# Side-chain edits in a nanobody against bromodomain testis-specific protein

The target is the bromodomain of human bromodomain testis-specific protein.

Target sequence: RLTNQLQYLQKVVLKDLWKHSFSWPFQRPVDAVKLQLPDYYTIIKNPMDLNTIKKRLENKYYAKASECIEDFNTMFSNCYLYNKPGDDIVLMAQALEKLFMQKLSQM

Starting nanobody, numbered sequentially rather than by an antibody scheme: EVQLVESGGGVVQPGRSLRLSCAASGFTISEYIMHWVRQAPGKGLEWIGNIQEDGTTFYNPSLKSLVTISRDDSTNTLYLQMNSLRAEDTAIYYCARGAPGAGMVSIFRAMDSWGKGTLVTVSS

Structure prediction before any mutation:
Amino acid sequence: RLTNQLQYLQKVVLKDLWKHSFSWPFQRPVDAVKLQLPDYYTIIKNPMDLNTIKKRLENKYYAKASECIEDFNTMFSNCYLYNKPGDDIVLMAQALEKLFMQKLSQM
Amino acid sequence: EVQLVESGGGVVQPGRSLRLSCAASGFTISEYIMHWVRQAPGKGLEWIGNIQEDGTTFYNPSLKSLVTISRDDSTNTLYLQMNSLRAEDTAIYYCARGAPGAGMVSIFRAMDSWGKGTLVTVSS
Repeated sequence: RLTNQLQYLQKVVLKDLWKHSFSWPFQRPVDAVKLQLPDYYTIIKNPMDLNTIKKRLENKYYAKASECIEDFNTMFSNCYLYNKPGDDIVLMAQALEKLFMQKLSQM
Repeated sequence: EVQLVESGGGVVQPGRSLRLSCAASGFTISEYIMHWVRQAPGKGLEWIGNIQEDGTTFYNPSLKSLVTISRDDSTNTLYLQMNSLRAEDTAIYYCARGAPGAGMVSIFRAMDSWGKGTLVTVSS
């Protein structure tokens, strides 16, 4: 049963998020050095992104679906914590999170 | 030195099409995410879309049916095709290079090099 939920997260949820028009900023880890964001790792203690989740799913890192769901939620929460309400990236994250929640409700 | 030079702007009538070019030098455009951004008079920046290193494109949903982004790796040139132009498409159009690893921060802060822009005026 957990394997089926993890397969749904990989084959449906991640797949649909990845192709969303607003997913491209979330498809790679933040590189705070190259982006000149000296406070990023002070504020964000648990960086997360869609590629890390993809690799964790591919490598069977998760023991259960709730661990994977927590990583998705961490990714969204990091964006909301580091940025300001109304910022373009926050609006994009909100759209992705809405799709994520819709797909989760069908699991 | 990294340079991006837009061209192809000008005055065009509503309903017409226009192709903008962005000549890149100092780097290989297929190694970066490349973006088009515009700024209408008195407005903030609006992201139009991008093309990924592997050629995959993403577009602002409000513009998706009106624009096409492409790249010619042999000439190191980025293109923006705009169709059915309207008065509200009047803007300065910029190309920009995406910084590597630019996840989950402001879209425009994730762009480390910008051209100076080319003005498109849609007017009868």

All structures and changes in binding described here are computed predictions, not measurements.

## I33M

The CDR1 mutant I33M is predicted to bind slightly better than the starting design. Isoleucine lies against target Arg28, whereas methionine meets target Trp24. A flexible, sulfur-containing side chain suits an aromatic ring, which may account for the small gain. This mutant becomes the best design so far.

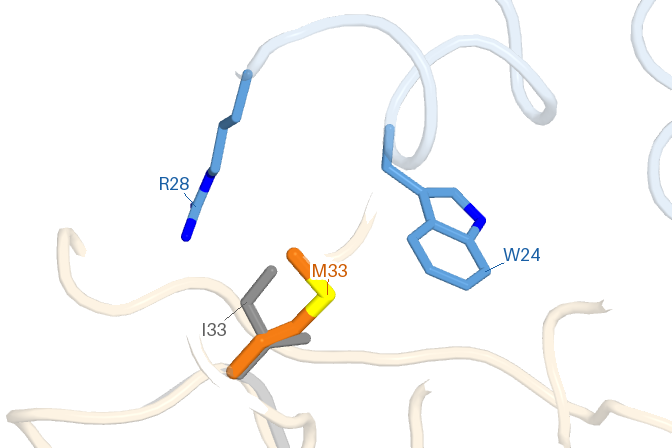
I33M beside target Trp24 and Arg28, with the old side chain gray, the new one orange and target residues blue. Throughout, dashed lines are the polar contacts of just the one model drawn; the description keeps to bonds found in a majority of the models.

## M104I

With M104I, in CDR3, the nanobody is predicted to bind worse than the best design so far. Methionine reaches target Phe26, Val30 and Asp49. Isoleucine keeps Val30 and the backbone hydrogen bond to target Asn83, but otherwise touches Leu35, Leu37 and Tyr40, and neighboring CDR3 contacts rearrange. The shorter, branched side chain probably cannot fill the same space. Met104 stays.

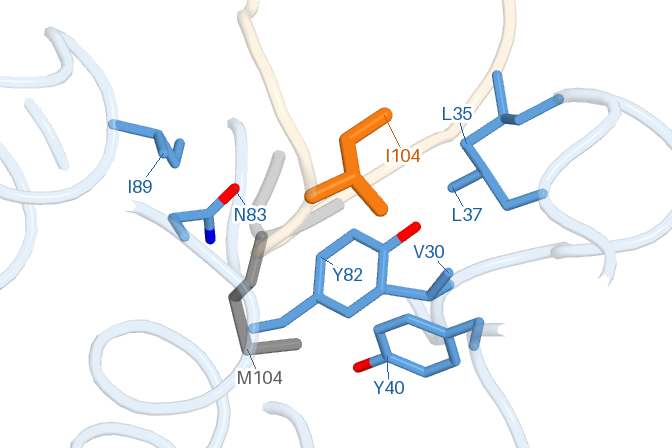
M104I among target Val30, Leu35, Leu37, Tyr40 and Asn83.

## Y59L

Y59L, in CDR2, leaves predicted binding about the same. Either residue hydrogen-bonds to target Ser21 through its backbone, which may be why the side chain matters little. Binder Pro100 loses its contact with target Lys34 at no evident cost. The edit is not kept.

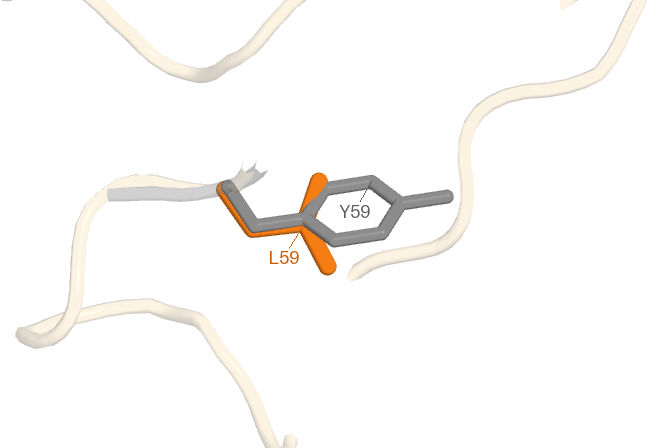
Y59L, with no target residue near enough to be drawn.

## F58Y

The CDR2 edit F58Y gives a mutant that is predicted to bind better. The ring still rests against target His20, Ser21 and Trp24, while the added hydroxyl forms hydrogen bonds with target Gln27 and the backbone of Trp18. These bonds may help in this setting, since they come without any loss of packing. The best design so far now carries I33M and F58Y.

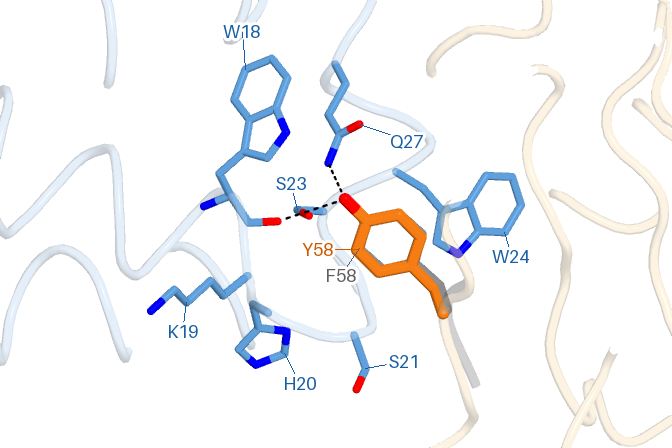
F58Y with target Trp18, His20, Ser21, Trp24 and Gln27.

## F108G

F108G, in CDR3, is predicted to bind about as well as the best design so far. Phenylalanine only grazes target Asp88, and glycine makes no lasting contact. Binder residues 105 to 107 lose contacts with target Leu37, Asp88 and Met92, yet the ring appears dispensable overall. With nothing gained, Phe108 remains.

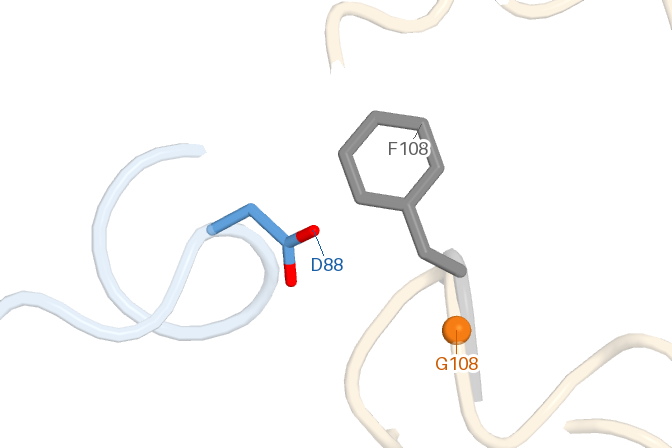
F108G near target Asp88.

## A102I

Predicted binding is essentially unchanged by A102I, in CDR3. Alanine sits just within reach of target Arg28, Pro29 and Leu35. Isoleucine settles against target Trp24, Pro25 and Arg28, and binder Met104 gains a contact with target Cys79. The contacts do not explain why this extra packing brings no benefit, and the edit is dropped.

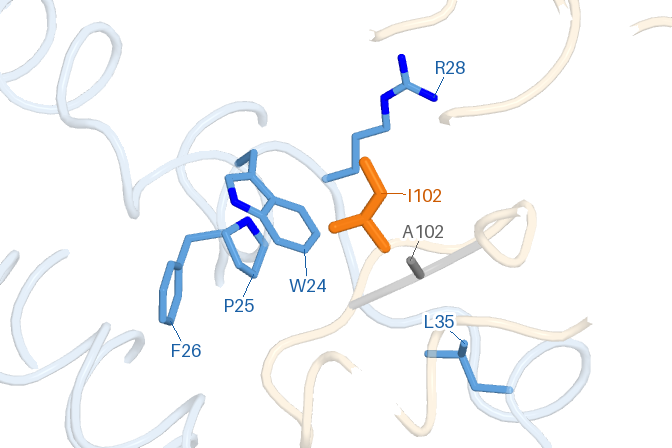
A102I with target Trp24, Pro25, Phe26, Arg28 and Leu35.

## Q52W

The CDR2 mutant Q52W is predicted to bind worse. Glutamine hydrogen-bonds to target Arg28, while tryptophan gives up that bond and lies across target Trp24, Gln27 and Arg28. An indole has no counterpart to the amide oxygen that can accept a hydrogen bond from arginine, and its larger surface apparently does not compensate. Gln52 is retained.

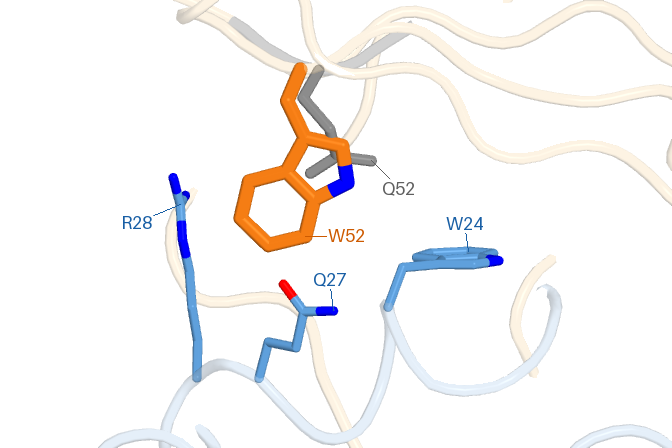
Q52W beside target Trp24, Gln27 and Arg28.

## I107H

With I107H, in CDR3, the design is predicted to bind far worse. Histidine keeps isoleucine's contacts with target Trp24 and Met92 and its backbone hydrogen bond to Asp88, and even adds packing and another hydrogen bond to that aspartate. The likely difficulty is that a polar ring must shed water to sit against two largely nonpolar side chains, a cost the new bond may not repay. Ile107 stays.

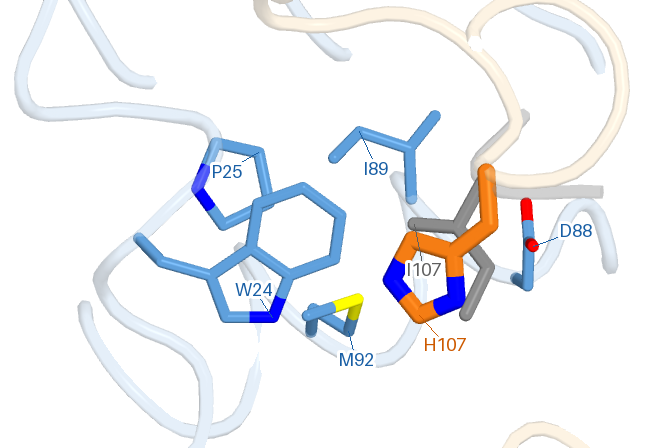
I107H among target Trp24, Pro25, Asp88, Ile89 and Met92.

## A102G

A102G, in CDR3, is predicted to bind slightly better. Of alanine's glancing contacts with target Arg28, Pro29 and Leu35, glycine retains only the last. Contacts therefore do not account for the gain, although glycine may let the loop adopt a more comfortable backbone conformation. The edit joins I33M and F58Y in the best design so far.

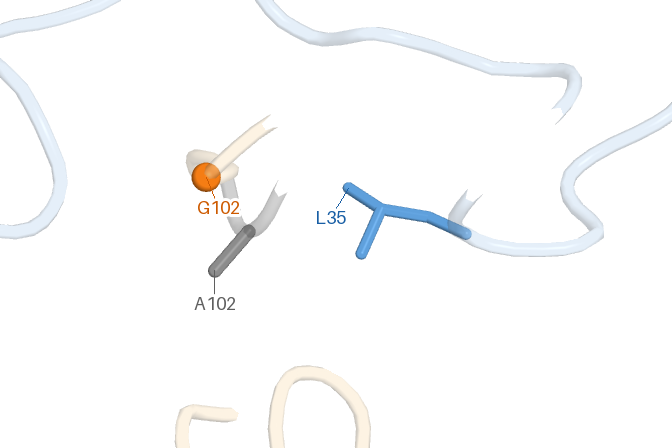
A102G near target Leu35.

## Y58T

The CDR2 edit Y58T yields a mutant predicted to bind far worse. Threonine still touches target Ser21 and Trp24, but loses His20 and the hydrogen bonds to Trp18 and Gln27. Elsewhere some new contacts form, while binder Met104 parts from target Phe26. A small hydroxyl-bearing side chain seems unable to span the surface that an aromatic ring covers. Tyr58 is kept.

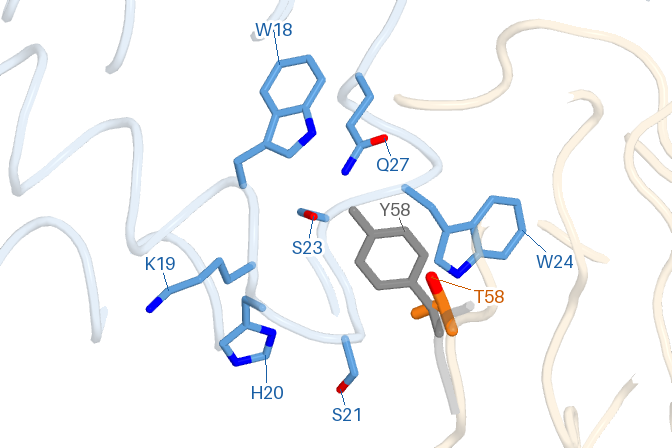
Y58T with target Trp18, His20, Ser21, Trp24 and Gln27.

## S106P

With S106P, in CDR3, the nanobody is predicted to bind better. Serine's hydrogen bond to target Asp88 gives way to proline packing against target Asp87 and Ile89. Proline offers a nonpolar surface suited to Ile89 and may also stiffen the loop, whereas the serine bond, competing with water, may have been worth little. S106P is added to the best design so far.

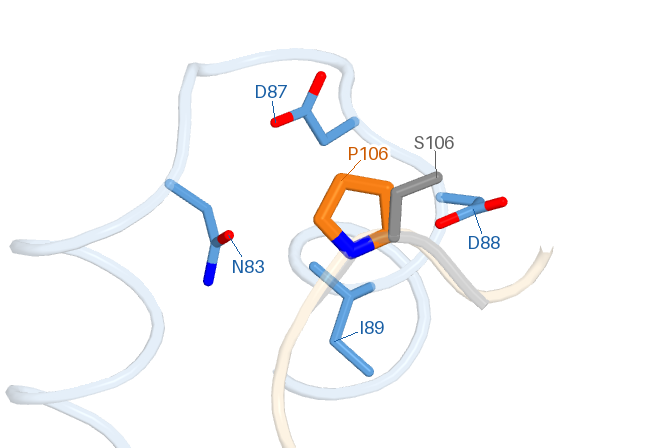
S106P beside target Asn83, Asp87, Asp88 and Ile89.

## G101M

G101M, in CDR3, makes no appreciable difference to predicted binding. Glycine skims target Pro29, Val30 and Asp31, while methionine engages a different patch, Trp24, Pro25 and Ile89. Among other shifts, binder Met104 loses target Phe26, binder Tyr59 loses its bond to target Ser21, and binder Arg97 approaches the likewise positive target Lys34. Gains and losses plausibly cancel, and Gly101 remains.

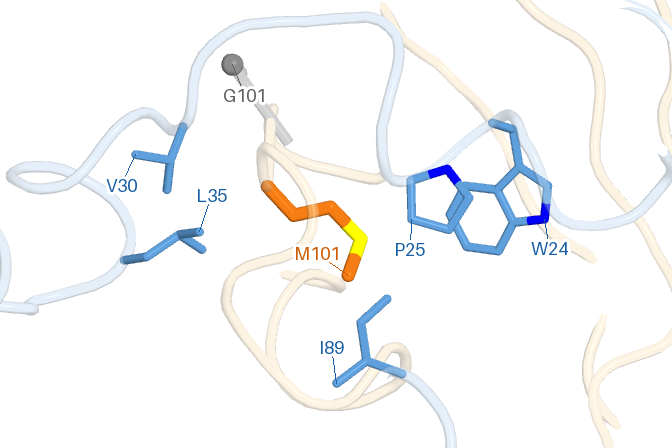
G101M, with the old binder laid onto the new pose, near target Trp24, Pro25, Val30, Leu35 and Ile89.

## Y58F

The CDR2 reversion Y58F is predicted to bind about as well as the best design so far. Phenylalanine keeps the ring contacts with target His20, Ser21 and Trp24 and adds Lys19, while the hydroxyl's bonds and binder Tyr59's backbone bond to Ser21 disappear. Taken with F58Y and Y58T, this suggests that the ring is what matters most, and that the hydroxyl's value depends on the rest of the design. Tyr58 is carried forward.

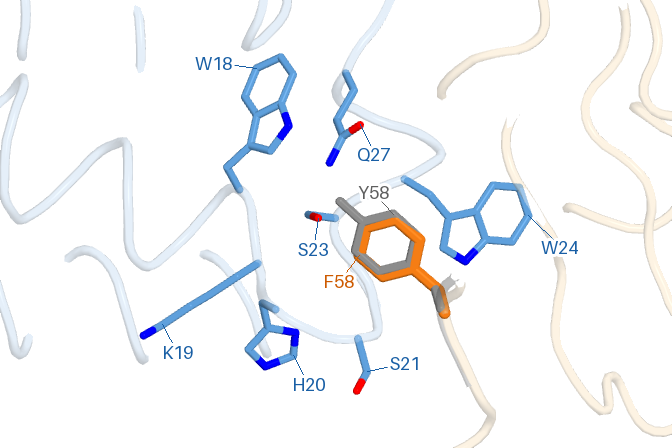
Y58F with target Trp18, Lys19, His20, Ser21, Trp24 and Gln27.

## P100Y

The CDR3 mutant P100Y is predicted to bind slightly worse. Both residues lie against target Lys34, so the larger ring finds no new partner, and binder Gln52 loses its hydrogen bond to target Arg28. That loss, or the removal of proline's backbone restraint, could explain the small decline. Pro100 stays.

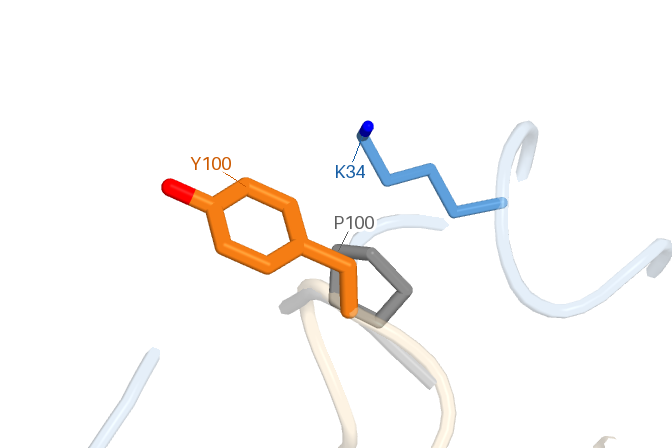
P100Y beside target Lys34.

## V105F

V105F, in CDR3, is predicted to bind far worse. Valine lightly brushes target Leu35, Leu37, Tyr82, Asn83 and Ile89. Phenylalanine presses against target Val30, Leu35 and Leu37, and its backbone bonds to Asn83. However, the loop's contacts rearrange, and binder Met104 loses target Phe26 and Asp49. The bulky ring probably gains its place by displacing its neighbor. The edit is discarded.

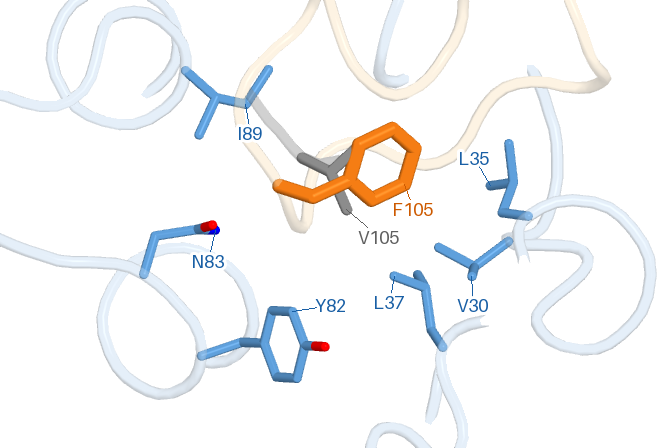
V105F among target Val30, Leu35, Leu37, Tyr82, Asn83 and Ile89.

## I33M, F58Y, A102G and S106P together

The best design overall carries these four edits and is predicted to bind far better than the starting nanobody, with a confidently modelled interface.

Final sequence: EVQLVESGGGVVQPGRSLRLSCAASGFTISEYMMHWVRQAPGKGLEWIGNIQEDGTTYYNPSLKSLVTISRDDSTNTLYLQMNSLRAEDTAIYYCARGAPGGGMVPIFRAMDSWGKGTLVTVSS

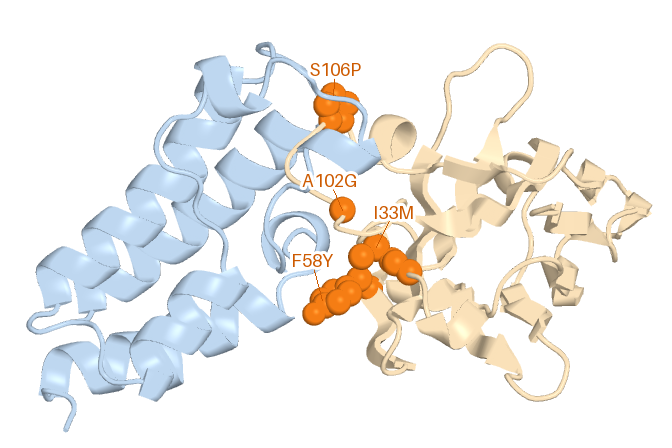
The final complex, with the target pale blue, the binder pale orange and side chains that differ from the start as orange spheres.

The predictions favor a binder that surrounds target Trp24 with largely nonpolar and aromatic surface. Binder position 107 does much better with isoleucine than with polar histidine, and position 58 needs an aromatic ring, with tyrosine at least as good as phenylalanine. Methionine is slightly preferred at 33. Binder His35, Trp47 and Asn50 also meet Trp24 but are untested. At target Arg28, the favored arrangement is polar: a hydrogen bond from binder Gln52, alongside a salt bridge from the unedited Glu53.

In the binder's CDR3, the predictions favor a long, unbranched Met104 reaching target Phe26, Val30 and Asp49, with a compact Val105 beside it and proline at 106. Proline at 100 and glycine at 102 are milder preferences. The changes to avoid are bulk at 52 or 105, branching at 104, a polar ring at 107 and a small side chain at 58. Added contacts alone are a poor guide, since several mutants gain them without being predicted to bind better.